# Side-chain swaps in a minibinder against a bacterial YbhB/YbcL protein

Target, a YbhB/YbcL family Raf kinase inhibitor-like protein: MKLESDAFSANGTIPSKYTCDRQDFSPPLKWDAPPTGTQSLALIVDDPDAPMGTFVHWVLYDLPTEITNLPEAVPNDATLASGGTQGKNDFGKLGYGGPCPPSGTHRYFFKLYALDRYLELASGATKEQLEAAMNGHILAAAELIGRYSRQR

Starting binder, 89 residues: VKKKKYTKEEKEELGKKFAKLLYKELGLKEPIELPPVAFIWFALNQLKFKKEYPGGKEFIEAYDKLPEKKREKIEKKMKEIVKEYLKNN

The site consists mostly of target loops. Several nonpolar binder side chains gather around the target's Met52, while polar ones meet its Pro102–His106 stretch, Arg150 and Arg152. Each step alters the incumbent, the best design so far, and is compared with it. All structures and binding changes here are computed, and none is confirmed by measurement.

## Step 1: K3H

The predicted outcome of K3H is a gain in binding. In the binder's N-terminal loop, Lys3 forms a salt bridge with target Asp90. His3 instead hydrogen-bonds to target Asp90 and Glu128 and lies against both, as well as Thr54 and Val56. Binder Val1 also settles against target Gly53 and pairs backbones with Thr54. A ring that offers both a flat face and hydrogen bonds probably suits this mixed patch better than a flexible lysine. K3H joins the incumbent.

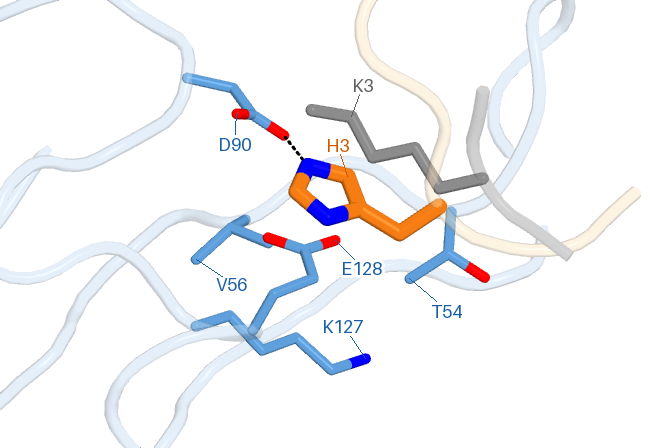
K3H with target Thr54, Val56, Asp90, Lys127 and Glu128, showing the old side chain in gray, the new one in orange and target residues in blue. Each close-up shows one of several predicted models, with close polar atoms joined by dashes; a bond that most other predictions lack is treated as absent in the text.

## Step 2: L47F, E68K, E72N

With L47F, E68K and E72N in place, the modelled binder plausibly binds much worse. In helix 3, Leu47 rests on target Cys20, whereas Phe47 only grazes Cys100. In helix 5, Lys68 loses the glutamate's hydrogen bond to the backbone of target Gly104, though Asn72 makes one. Binder Tyr63 also loses its bond to the target's Pro102 backbone. The cost cannot be assigned to any one swap, and the incumbent stays.

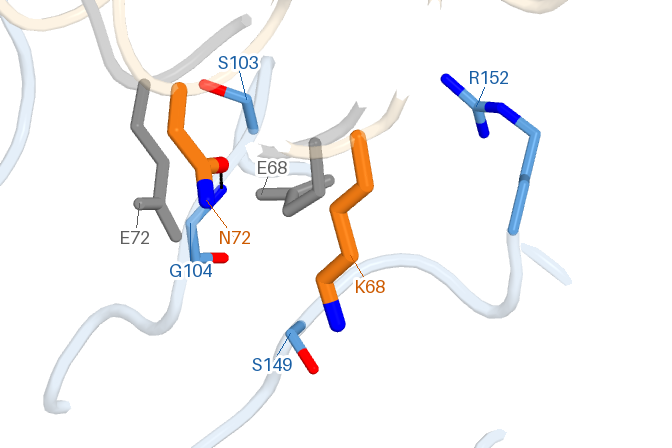
E72N and E68K with target Ser103, Gly104, Ser149 and Arg152.

## Step 3: Y6D

With Y6D present, the binder's hold is predicted to loosen sharply. Tyr6, in the N-terminal loop, covers target Met52 and hydrogen-bonds to its backbone. The variant cannot be placed reliably on the target, so its contacts are unknown. A short, charged aspartate is probably poor cover for a greasy methionine. Tyr6 stays.

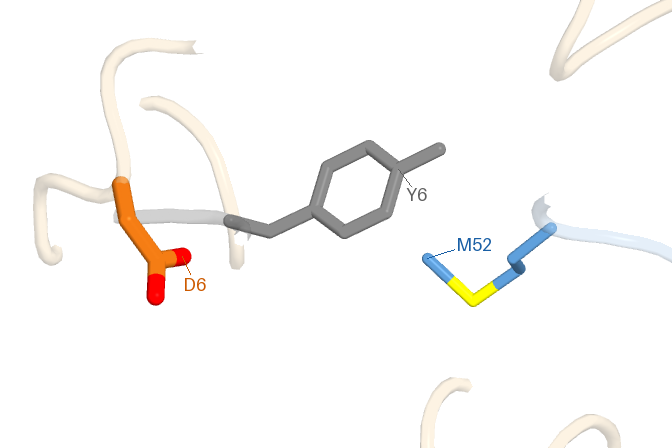
Y6D near target Met52, with the variant laid onto the earlier design's pose.

## Step 4: W41F, R71K, K79N

W41F, R71K and K79N together make predicted binding far weaker. In the incumbent, Trp41 of helix 2 just brushes target Asp90. On helix 5, Arg71 leans on target Arg152, while Lys79 lies along target Pro51 and hydrogen-bonds to the Asp49 backbone. No dependable binding arrangement emerges for the variant, so contacts cannot separate the swaps. All are dropped.

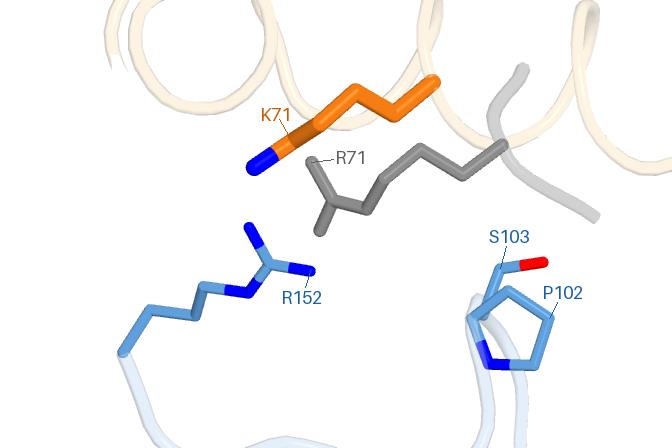
R71K with target Pro102, Ser103 and Arg152.

## Step 5: L44S, L47A, M78S

The computed outcome of L44S, L47A and M78S is a loss of binding. Leu44 in helix 2 touches target Met52 and Phe55, and Ser44 keeps only Phe55. Ala47 reduces the leucine's contact with target Cys20 to a graze. Binder position 78 skims target Pro51 as either residue. Stripping so much nonpolar surface at once may explain the loss, and the incumbent stands.

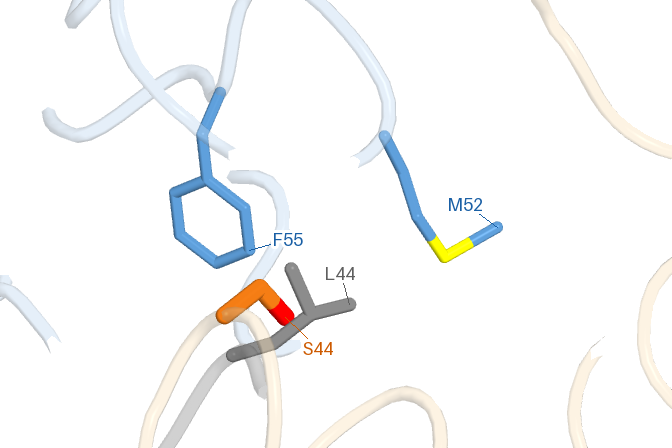
L44S with target Met52 and Phe55.

## Step 6: N45H

With N45H in place, the model suggests that binding is about the same. Asn45, in the loop after helix 2, sits against target Phe91. His45 keeps that contact and also reaches target Cys100. The position seems to have room for a ring, but the added contact brings no evident benefit. Asn45 is retained.

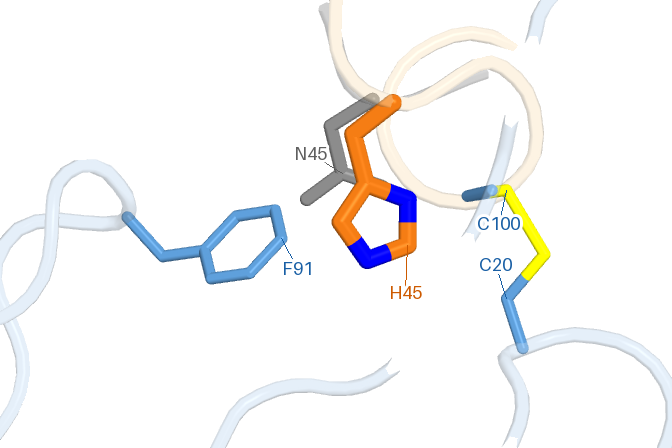
N45H with target Cys20, Phe91 and Cys100.

## Step 7: A43L, N45Q, R71K

Given A43L, N45Q and R71K, the binder's hold is expected to loosen greatly. Ala43 in helix 2 hardly reaches target Pro51 and Pro102, while Leu43 presses on both and on Met52. Gln45 adds target Cys100 to Phe91. Lys71 remains near the positive charge of target Arg152 but no longer rests against it. Binder Tyr63 and Glu72 lose their contacts with target Pro102 and Gly104, respectively. These losses may outweigh the new packing, and the set is discarded.

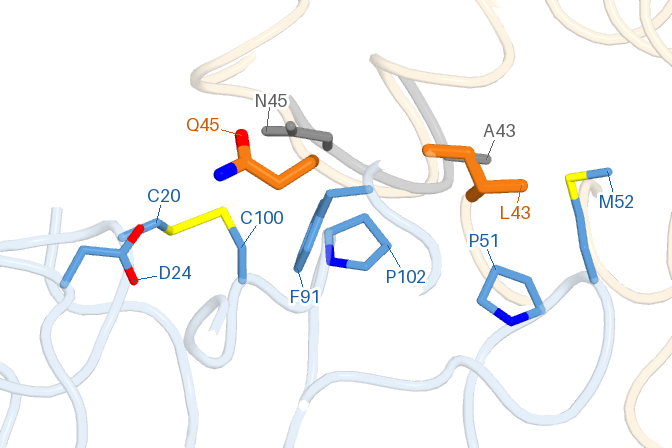
N45Q and A43L with target Cys20, Pro51, Met52, Phe91, Cys100 and Pro102.

## Step 8: F18L

F18L makes computed binding much weaker. Phe18, on helix 1, is part of the cluster around target Met52, and with leucine the model finds no convincing placement for the binder. Aromatic rings pair well with methionine sulfur, so being nonpolar may not be enough here. The ring could also support the binder's own fold. Phe18 stays.

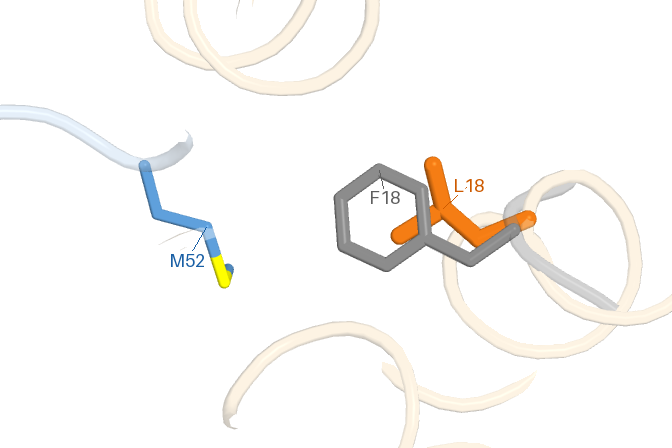
F18L near target Met52, with the variant overlaid on the earlier design's pose.

## Step 9: L47R, D64E, E72K

The predicted outcome of L47R, D64E and E72K is a large loss of binding. Arg47 keeps the contact with target Cys20 and adds hydrogen bonds to the backbones of Cys20 and Arg22. In helix 4, Glu64 still touches target Arg152 but lacks the salt bridge of Asp64. Lys72 largely withdraws from target Gly104. Losing the bridge and adding positive charge near target arginines could both contribute. The incumbent is unchanged.

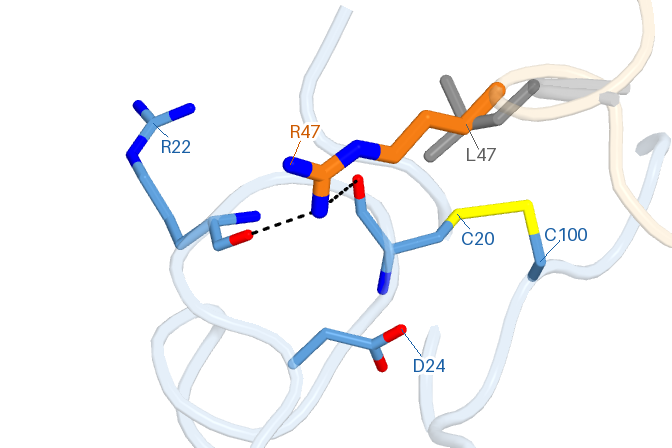
L47R with target Cys20, Arg22, Asp24 and Cys100.

## Step 10: E75Q

With E75Q in place, the binder is modelled as binding far worse. Glu75, on helix 5, lies against target Pro51 and Pro102 and hydrogen-bonds to Ser103 and His106. Gln75 keeps all of this, although binder Glu72 slips off target Gly104. The contacts do little to explain so large a drop. Possibly a charged carboxylate accepts these hydrogen bonds more strongly than a neutral amide. Glu75 stays.

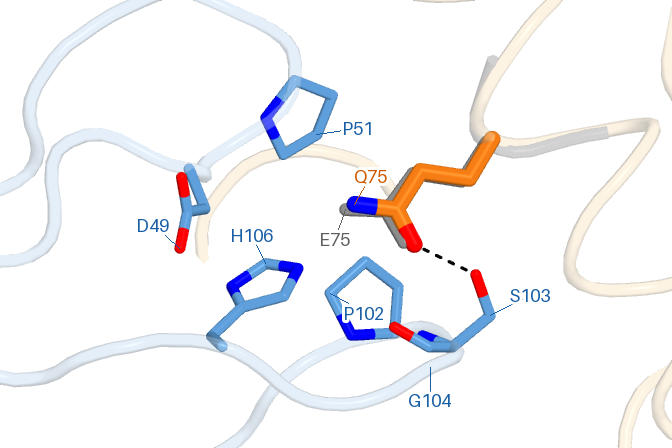
E75Q with target Asp49, Pro51, Pro102, Ser103, Gly104 and His106.

## Step 11: R71Q

With R71Q present, the predicted hold loosens severely. Gln71 removes the like-charge pairing with target Arg152, but also the close contact with it. Its backbone hydrogen-bonds to target Ser103, while binder Glu68 loses its bond to target Gly104. Arginines can stack their flat guanidinium groups despite sharing a charge, which may be what Arg71 offers. The swap is dropped.

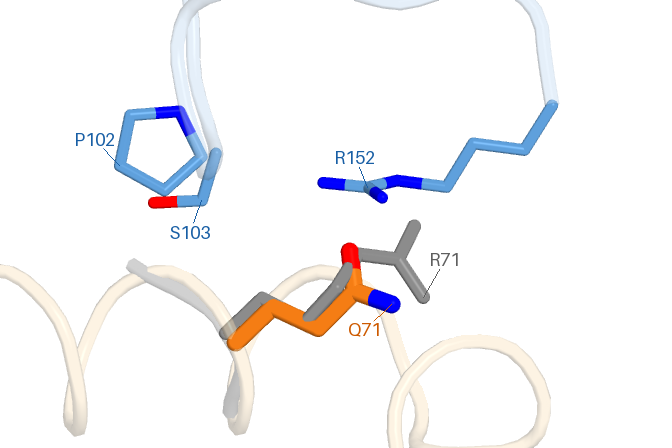
R71Q with target Pro102, Ser103 and Arg152.

## Step 12: R71K

R71K alone makes predicted binding far weaker. Lysine keeps the charge of the arginine that lies against target Arg152, yet the complex has no trustworthy modelled arrangement. Together with step 11, this points to the guanidinium group rather than charge alone. R71K could also account for the losses in steps 4 and 7, leaving its companion swaps unjudged. Arg71 stays.

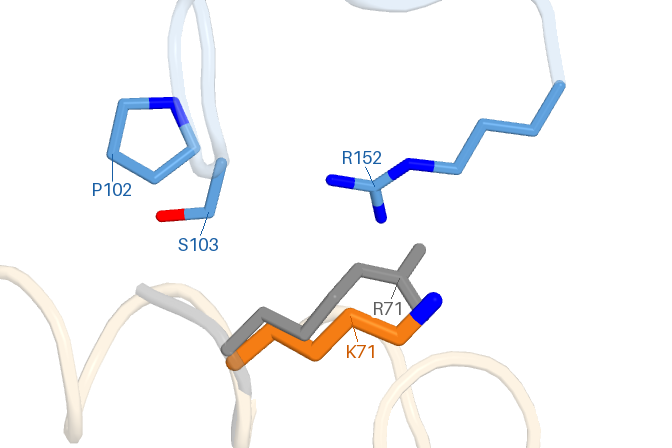
R71K with target Pro102, Ser103 and Arg152.

## Step 13: I40S, L44W, K79H

The computed outcome of I40S, L44W and K79H is a large loss of binding. Ser40 in helix 2 still touches target Met52, and His79 keeps the lysine's contacts with target Asp49 and Pro51. Trp44 retains target Met52 and Phe55 and adds a hydrogen bond to the Gly53 backbone. However, binder Val1 loses its backbone pairing with target Thr54, and binder His3 eases away from target Val56 and Asp90. The bulky tryptophan may displace the N-terminal loop, though no variant tests it alone. The incumbent stands.

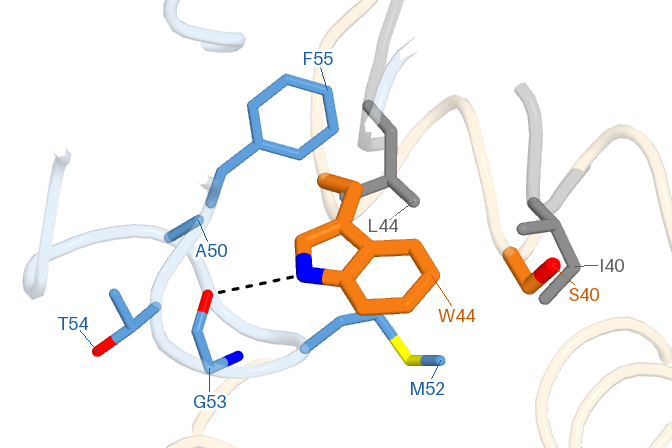
L44W and I40S with target Ala50, Met52, Gly53, Thr54 and Phe55.

## Step 14: Y6W, L44V, E72Q

With Y6W, L44V and E72Q in place, the modelled binder plausibly binds better. Trp6, like the tyrosine, covers target Met52 and hydrogen-bonds to its backbone. Val44 gives up target Met52 but keeps Phe55, and Gln72 stays against target Gly104. Binder Tyr63 gains contact with target Arg152. A broader ring over the methionine may complement the smaller valine, but no swap can be credited separately. All three join the incumbent.

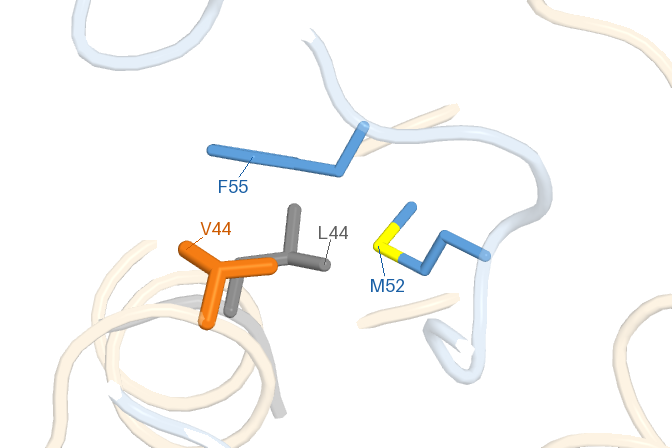
L44V with target Met52 and Phe55.

## Step 15: V82E

With V82E present, the binder's hold is expected to loosen drastically. Val82, late in helix 5, lies against target Met52, and the glutamate variant yields no reliable complex. As with Y6D, a carboxylate probably sits poorly in this nonpolar cluster. Val82 stays.

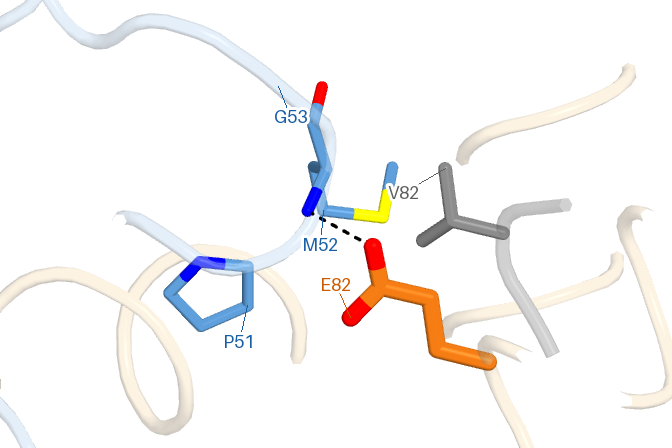
V82E with target Pro51, Met52 and Gly53.

## The resulting design

The best design comes from step 14 and carries K3H, Y6W, L44V and E72Q. It is predicted to bind far better than the starting binder, and its interface is modelled with confidence.

Final binder: VKHKKWTKEEKEELGKKFAKLLYKELGLKEPIELPPVAFIWFAVNQLKFKKEYPGGKEFIEAYDKLPEKKRQKIEKKMKEIVKEYLKNN

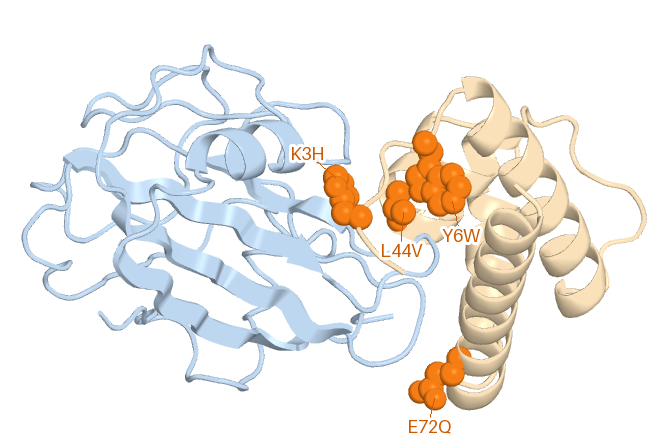
The whole final complex, with the target in pale blue, the binder in pale orange and side chains that differ from the start as orange spheres.

## What this target wants from a binder

The predictions favor a nonpolar enclosure for target Met52, built from an aromatic residue at binder position 6 together with Phe18, Ile40 and Val82. Acidic residues at 6 or 82, and leucine at 18, are disfavored. Beside this cluster, the models prefer histidine to lysine at binder position 3, facing target Thr54, Val56, Asp90 and Glu128.

On the polar side, they favor binder Glu75 toward target Ser103 and His106, and binder Arg71 against target Arg152. Even conservative replacements at these positions bring large predicted losses. Binder position 45, by target Phe91, accepts asparagine or histidine about equally.

Evidence from grouped swaps is less certain. It leans toward a modest nonpolar residue at binder position 44 against target Phe55, Leu47 against target Cys20, and glutamine or glutamate at 72 against target Gly104. It also supports keeping the salt bridge from binder Asp64 to target Arg152, and the bonds from binder Glu68 and Lys79 to the target backbone. The predictions favor preserving this network over adding contacts at its expense.